User: The target is the Spx/MgsR family RNA polymerase-binding regulatory protein from Lactococcus: MIKLFSSTNCSSSKKMKQWLITNKLEFEEISILENTLLKKDILRILSLTETGVEEIISKRSSAYKKLSKIIDFDALTLNSLVELIVQNQKLLRRPLVVDEHRLQVGYNEDDIRKFLPRKVRQLGLITAIENVRIWDQAK

The starting design is a 68-residue minibinder: NEVIEYIRRQLEERRRRGENPFSYTVRYRLPGSERIIPINVAGDTPEEVEEEIEFVERLIERWEEARQ

Co-folded model of the target and the binder:
Amino acid sequence: MIKLFSSTNCSSSKKMKQWLITNKLEFEEISILENTLLKKDILRILSLTETGVEEIISKRSSAYKKLSKIIDFDALTLNSLVELIVQNQKLLRRPLVVDEHRLQVGYNEDDIRKFLPRKVRQLGLITAIENVRIWDQAK
Amino acid sequence: NEVIEYIRRQLEERRRRGENPFSYTVRYRLPGSERIIPINVAGDTPEEVEEEIEFVERLIERWEEARQ
């Protein structure tokens, strides 16, 4: 089951939601509010990252800008940083799309294809290769 | 098959580091073409991911054969 963690005033969240609908993927949409995610949810998301917590923190957010004036984020332990995120979930980048094995942060039209069923991805690759052949012949 | 070797190496490295080995995306230029395509491999088990890597490998091999 795909979970879409989103915000109402986020264009990337809207693009992701529309992409999931267009591709007929079943998902649960969850609006990120103050208490939406538990510590275990944050730890689960972190376990799916490639480079760690930096992937999921929005440094552009007003929450980050306000907190960085009074907290040295670089000095925090991972546990303390996770607790800070739990208490200030506006720090999170949006959208976050997760399933049992995969995480996507933000909208990227190539990367989000990892959530497609295997047959759909395979047909997509076949089609992409055929389009290259057609394009090369037209030249 | 340089892209296949690359994908396998990246997924093995992730597995060794305890990181997520269940998907990989790379943008790849097909031999002899100007075009770059996205290649996604994914699965819920290592066996499923390997099956998809093998599928991609066969498609690239057919592409290369068709060029000759």
């Amino acid at each position: 089951m795909i979970k879409l963690f989103s915000s109402t005033n986020c264009s990337s969240s809207k693009k992701m939601k529309q992409w999931l609908i267009t591709n007929k993927l079943e998902f649960e949409e969850i609006s990120i509010l103050e208490n939406t995610l538990l510590k275990k949810d944050i730890l689960r998301i972190l376990s799916l990252t490639e480079t760690g917590v930096e992937e999921i923190i929005s440094k552009r957010s007003s929450a980050y800008k306000k907190l960085s004036k009074i907290i040295d984020f670089d000095a925090l332990t991972l546990n303390s940083l996770v607790e800070l995120i739990v208490q200030n979930q506006k720090l999170l980048r949006r959208p976050l799309v997760v399933d049992e094995h995969r995480l996507q942060v933000g909208y990227n039209e190539d990367d989000i294809r990892k959530f497609l069923p295997r047959k759909v991805r395979q047909l997509g690759l076949i089609t992409a290769i055929e389009n290259v052949r057609i394009w090369d012949q037209a030249k | 098959n340089e892209v296949i070797e690359y994908i396998r190496r990246q997924l093995e490295e992730r597995r060794r580091r305890g990181e997520n080995p269940f998907s990989y995306t790379v943008r790849y230029r097909l031999p002899g073409s100007e075009r770059i395509i996205p290649i996604n491999v994914a699965g819920d088990t290592p066996e499923e991911v390997e099956e998809e890597i093998e599928f991609v490998e066969r498609l690239i091999e057919r592409w290369e054969e068709a060029r000759q």

Where does it sit?

Model: Its second helix lies along the target's hydrophobic Leu125, Ile126, Ile129 and Val132. Its strands meet a charged stretch from target Asp110 to Arg121, and its loops reach target His101 and Arg102, near Glu50. All structures and effects here are computed by comparing modelled interfaces, not measured.

User: Each step mutates the incumbent, the best design so far. What does E48D+F55K do?

Model: The modelled interface deteriorates sharply, so the starting design stays. Binder Glu48 only grazes target Arg118, while Phe55, on the same helix, rests against target Gln122 and Ile126. The variant has no reliable pose, leaving its contacts unknown, but a charge on that largely nonpolar surface is a plausible problem.

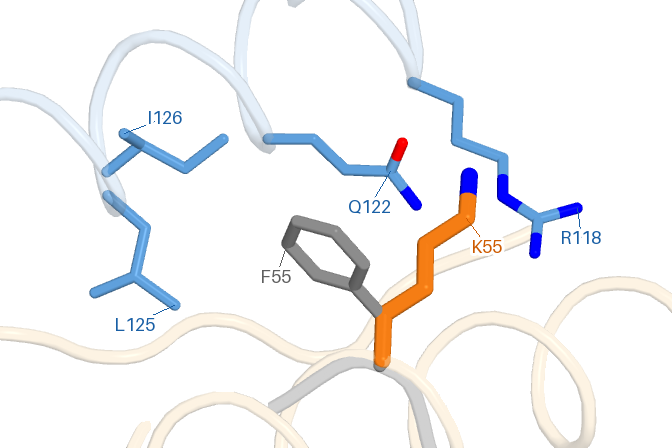
F55K, overlaid on the earlier pose, near target Arg118, Gln122, Leu125 and Ile126, with the old side chain gray, the new orange and the target blue. The close-ups each come from a single predicted structure, whose polar contacts are dashed; a bond that most other predictions lack is treated as absent in the text.

User: And P38R+W63Y?

Model: The predicted effect is negative, and both are dropped. Arg38, on the binder's second strand, adds a salt bridge to target Asp110, but binder Asn40 loses its hydrogen bond there. Tyr63 keeps target Ile129 and Arg133 but misses Val132, perhaps because its ring is smaller.

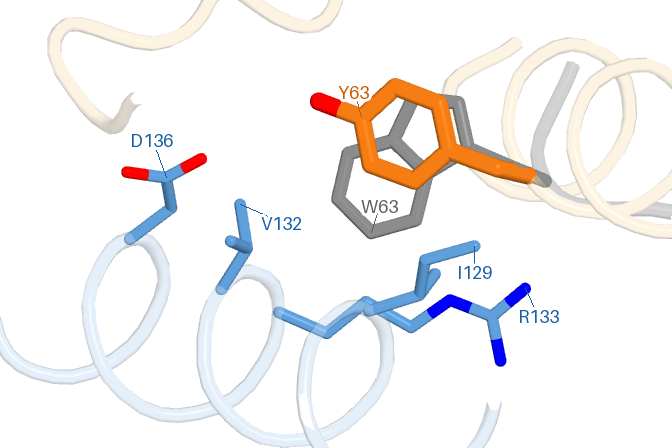
W63Y beside target Ile129, Val132, Arg133 and Asp136.

User: What about F22Y+L59Q?

Model: The modelled interface improves, making this the incumbent. The binder's loop residue 22 still lies against target His101. Gln59 keeps only Leu125 of the leucine's partners, target Leu125, Ile126 and Ile129, while binder Phe55 picks up Leu125. These contacts do not readily explain the gain.

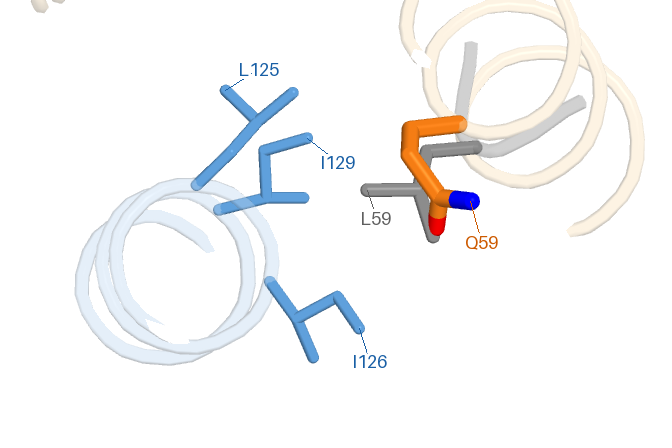
L59Q facing target Leu125, Ile126 and Ile129.

User: How does A42I fare?

Model: It is predicted to be damaging and is discarded. This strand position keeps its backbone hydrogen bond to target Arg121 and adds packing on Arg113, Lys114 and Arg121. However, binder Arg14 loses target Glu50, and binder Asn20 loses target His101, suggesting that the bulk shifts the binder.

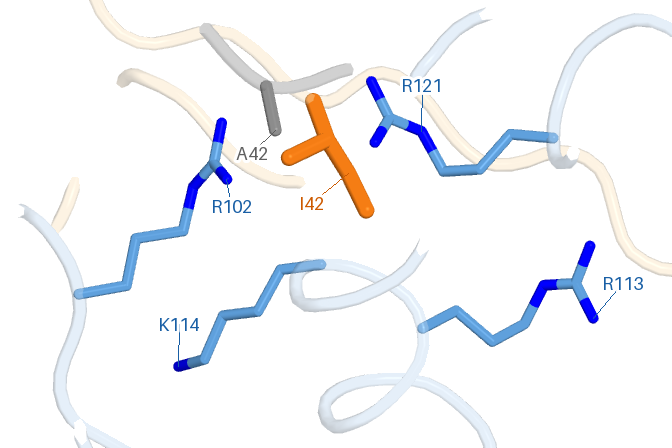
A42I among target Arg102, Arg113, Lys114 and Arg121.

User: What happens with D44S+F55M?

Model: The pair is predicted to be deleterious, so the incumbent stands. Binder Asp44, in a loop, holds target His101 and forms a salt bridge with Arg102; serine lacks the charge and only brushes His101. Met55 keeps target Gln122 and Leu125 but loses Ile126. Either loss could matter.

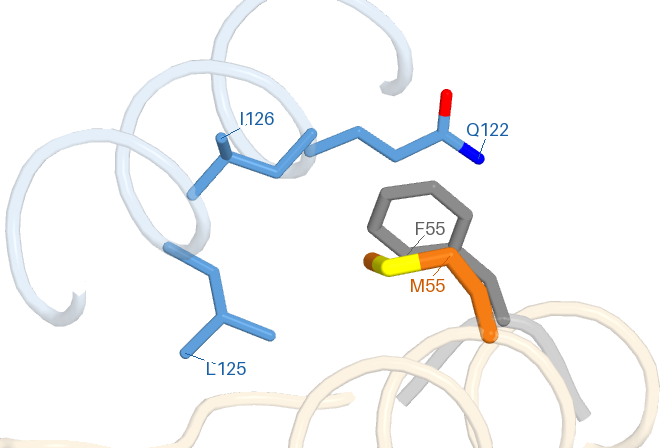
F55M against target Gln122, Leu125 and Ile126.

User: And E52N+F55A?

Model: The predicted effect is strongly negative, and neither is kept. No dependable pose emerges. Asparagine cannot reproduce binder Glu52's salt bridges to target Arg118 and Arg121, and alanine removes the ring covering target Gln122, Leu125 and Ile126, so the helix probably loses two anchors together.

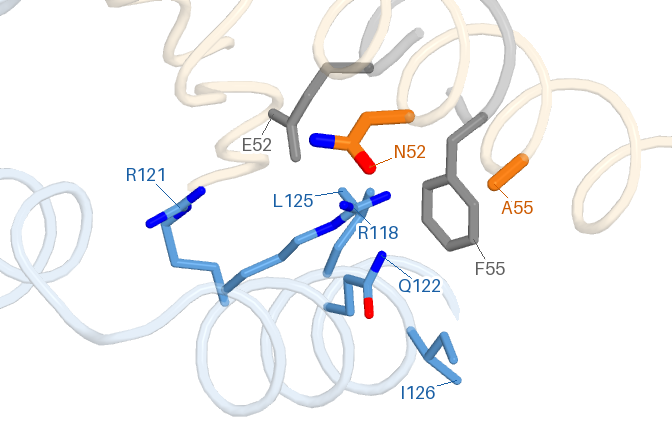
E52N+F55A with target Arg118, Arg121, Gln122, Leu125 and Ile126.

User: What does E34D do?

Model: It is predicted to be neutral, and Glu34 stays. The shorter acid in this binder loop preserves the salt bridge to target Lys139. It also sits near the like charge of target Asp136, with no evident net cost.

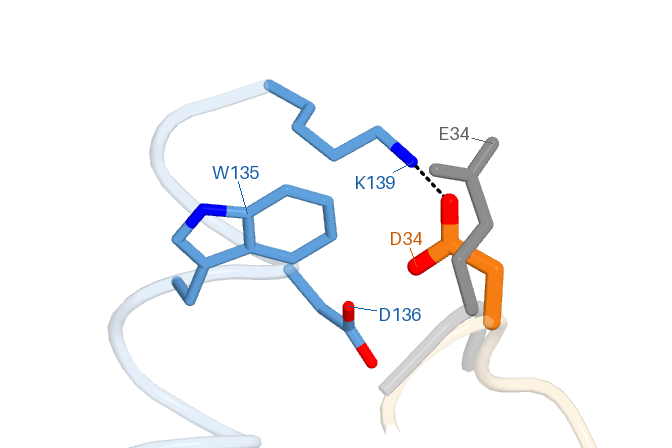
E34D near target Trp135, Asp136 and Lys139.

User: How about R14H+N40V?

Model: This is predicted to be advantageous and becomes the incumbent. His14, on the binder's first helix, gives up the salt bridge to target Glu50. Val40 trades a hydrogen bond to the backbone of target Asp110 for broader packing on Arg113, Lys114 and Arg121, whose long carbon stems can suit a nonpolar neighbor. Binder Thr25 also gains a hydrogen bond to target Asp111. Neither mutation can be credited alone.

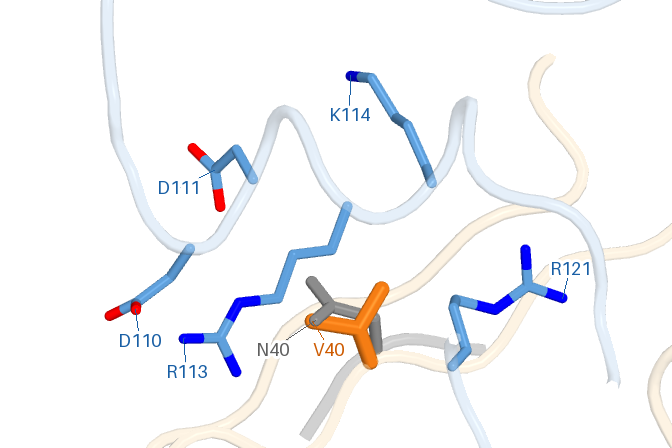
N40V with target Asp110, Asp111, Arg113, Lys114 and Arg121.

User: And E19R+T25S?

Model: The predicted effect is positive, and both carry forward. Binder Glu19 has no stable partner, whereas Arg19 lies against target Glu50, as His14 now does. Ser25, on the first strand, retains the hydrogen bond to target Asp111 with less packing. Removing an acid near Glu50 may help, though the mutations are not separated.

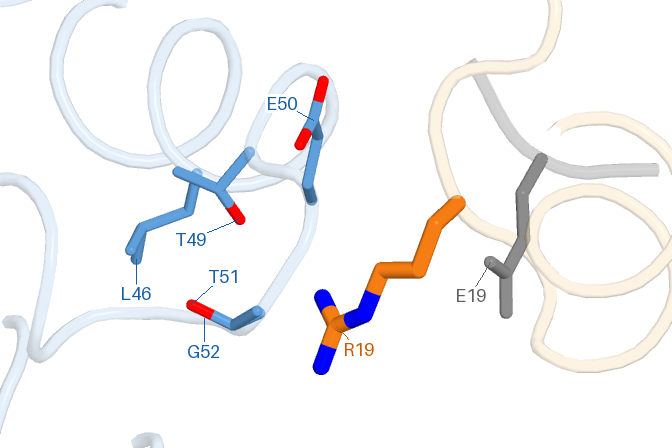
E19R near target Leu46, Thr49, Glu50, Thr51 and Gly52.

User: What about Y22K?

Model: The modelled interface deteriorates, so Tyr22 remains. Its ring lies against target His101, while lysine finds no lasting contact. Phenylalanine also packs there, which suggests that this spot prefers an aromatic face.

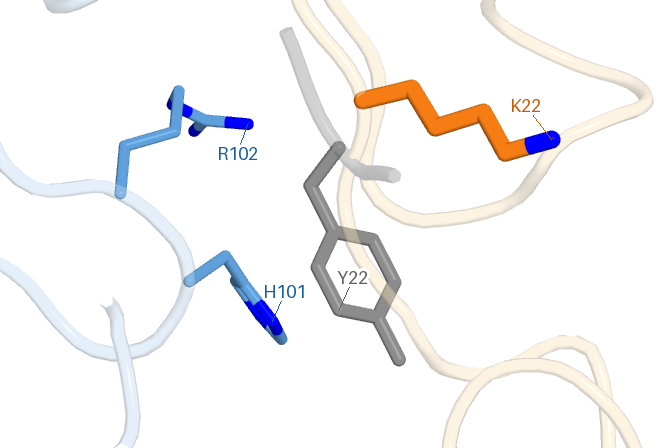
Y22K beside target His101 and Arg102.

User: How does L30Y+F55V fare?

Model: It is predicted to be severely damaging and is set aside. Binder Leu30 reaches from a loop to target Ile129 and Val132; tyrosine keeps only Val132. Val55 scarcely meets target Gln122 and leaves Leu125 and Ile126. Thinner hydrophobic packing probably outweighs the new contacts of binder Arg19 and Asn20 with target Glu50.

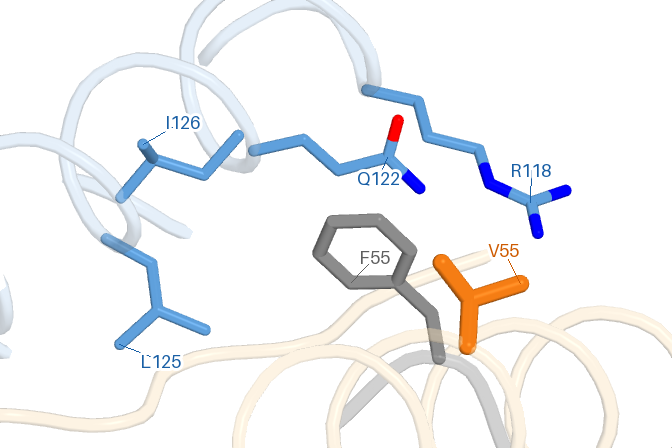
F55V with target Arg118, Gln122, Leu125 and Ile126.

User: And V49E?

Model: The predicted effect is strongly negative, and Val49 stays. This binder helix residue only skims target Arg118, and glutamate makes no steady contact, so the interface explains little. The charge might disturb the binder's own packing.

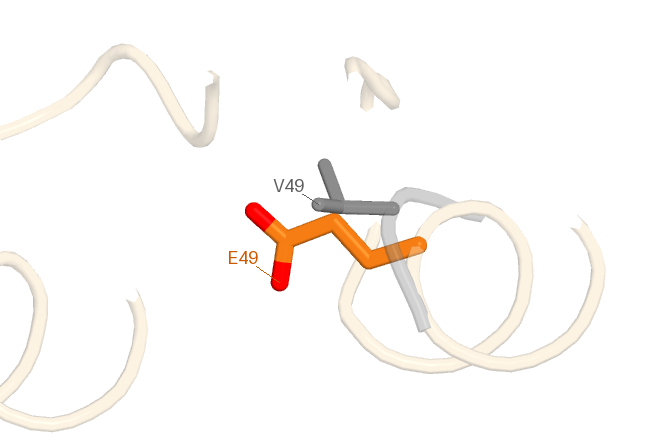
V49E, with no target residue close enough to draw.

User: What does A42V do?

Model: It is predicted to be deleterious and is not kept. Valine packs on target Arg102, Lys114 and Arg121 but loses alanine's backbone hydrogen bond to Arg121. Binder Tyr22 also leaves target His101, and binder Ser23 leaves target Arg102. As with isoleucine, a branched side chain seems to gain locally while displacing other contacts.

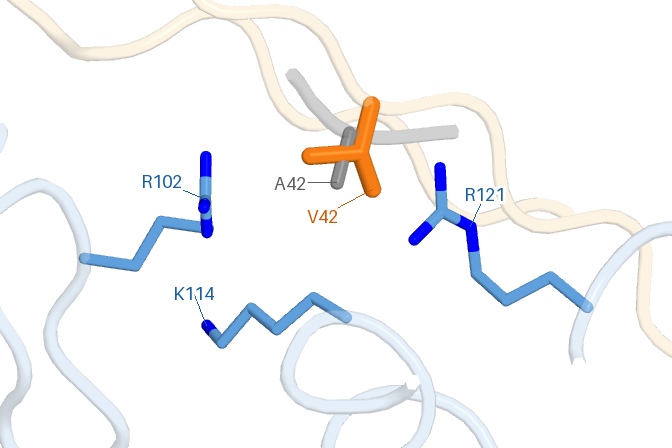
A42V among target Arg102, Lys114 and Arg121.

User: What about R19M?

Model: It is predicted to be beneficial, giving a new incumbent. Methionine extends the contact from target Glu50 to Thr51. Binder Asn20 gains a backbone hydrogen bond with target Thr49, and binder Tyr22 reaches target Leu48, although binder Ala42 loses its bond to target Arg121. Close packing on this target loop appears to matter more than a positive charge.

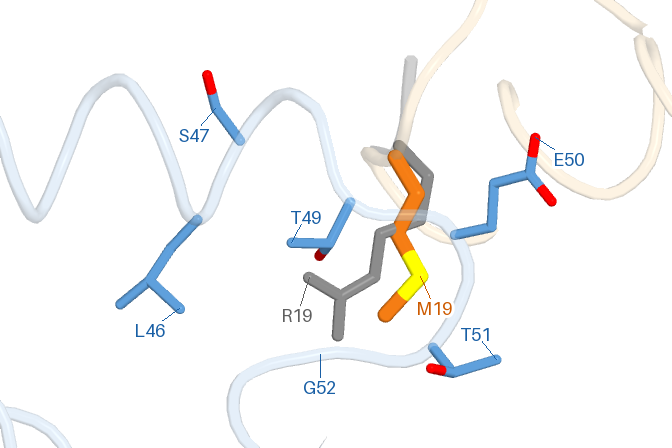
R19M near target Leu46, Ser47, Thr49, Glu50, Thr51 and Gly52.

User: And I37V+E52I?

Model: The modelled interface deteriorates greatly, so both are dropped. On the binder's second strand, Val37 touches target Ala128 instead of Ile129. Ile52 leans on target Arg118 but forfeits the salt bridge to Arg121, and binder Ser25 loses target Asp111. The missing acid may be costly, though it is not changed alone.

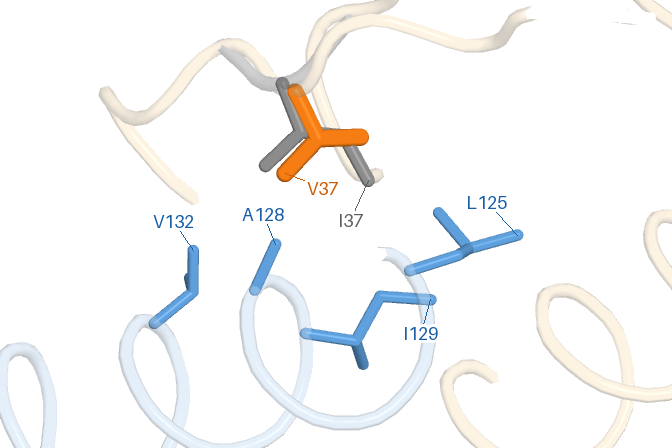
I37V with target Leu125, Ala128, Ile129 and Val132.

User: How about Y24K+E48W?

Model: The pair is predicted to be tolerated, with no real gain, so the incumbent holds. Binder Lys24 forms a salt bridge with target Glu50, which tyrosine hardly reaches, while Trp48 loses the backbone hydrogen bond to target Arg118. The effects may cancel, or both may be small.

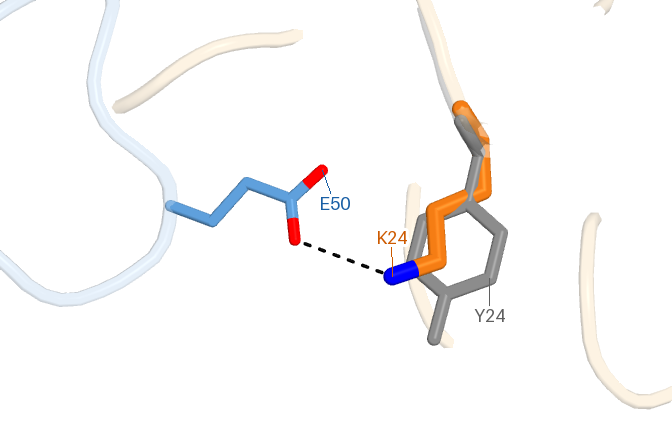
Y24K beside target Glu50.

User: Which design comes out best?

Model: The one carrying R14H+E19M+F22Y+T25S+N40V+L59Q, whose interface is confidently modelled and predicted to be far better than the start: NEVIEYIRRQLEEHRRRGMNPYSYSVRYRLPGSERIIPIVVAGDTPEEVEEEIEFVERQIERWEEARQ

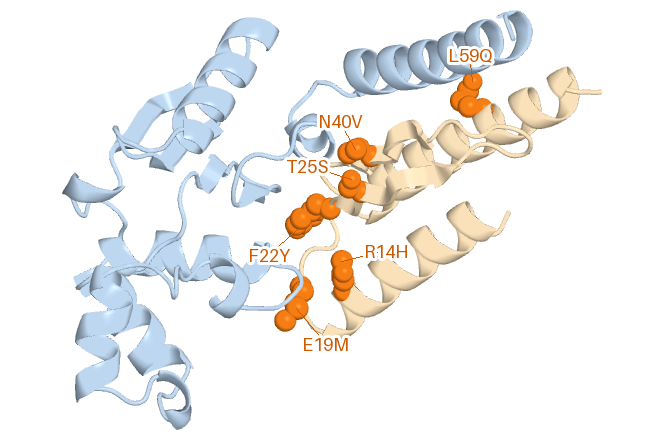
The final complex, with the target pale blue, the binder pale orange and side chains that differ from the start as orange spheres.

User: What does this target want from a binder?

Model: The predictions favor hydrophobic cover for the target helix from Leu125 to Val132, supplied by binder Leu30, Ile37, Phe55, Val56 and Trp63, though position 59 accepts glutamine. Every variant replacing Phe55 fares worse, always alongside another mutation.

They favor acids at binder positions 44, 51 and 52, facing target Arg102, Arg118 and Arg121. In the best model, binder Arg27 pairs with target Asp110, Ser25 offers a hydroxyl to target Asp111, and Val40 packs on nearby basic side chains. The target's Glu50 loop suits methionine at binder position 19, and its His101 suits an aromatic ring at 22.

The predictions argue against branched bulk at binder position 42, lysine at 22 and glutamate at 49, and against local gains that cost established contacts elsewhere.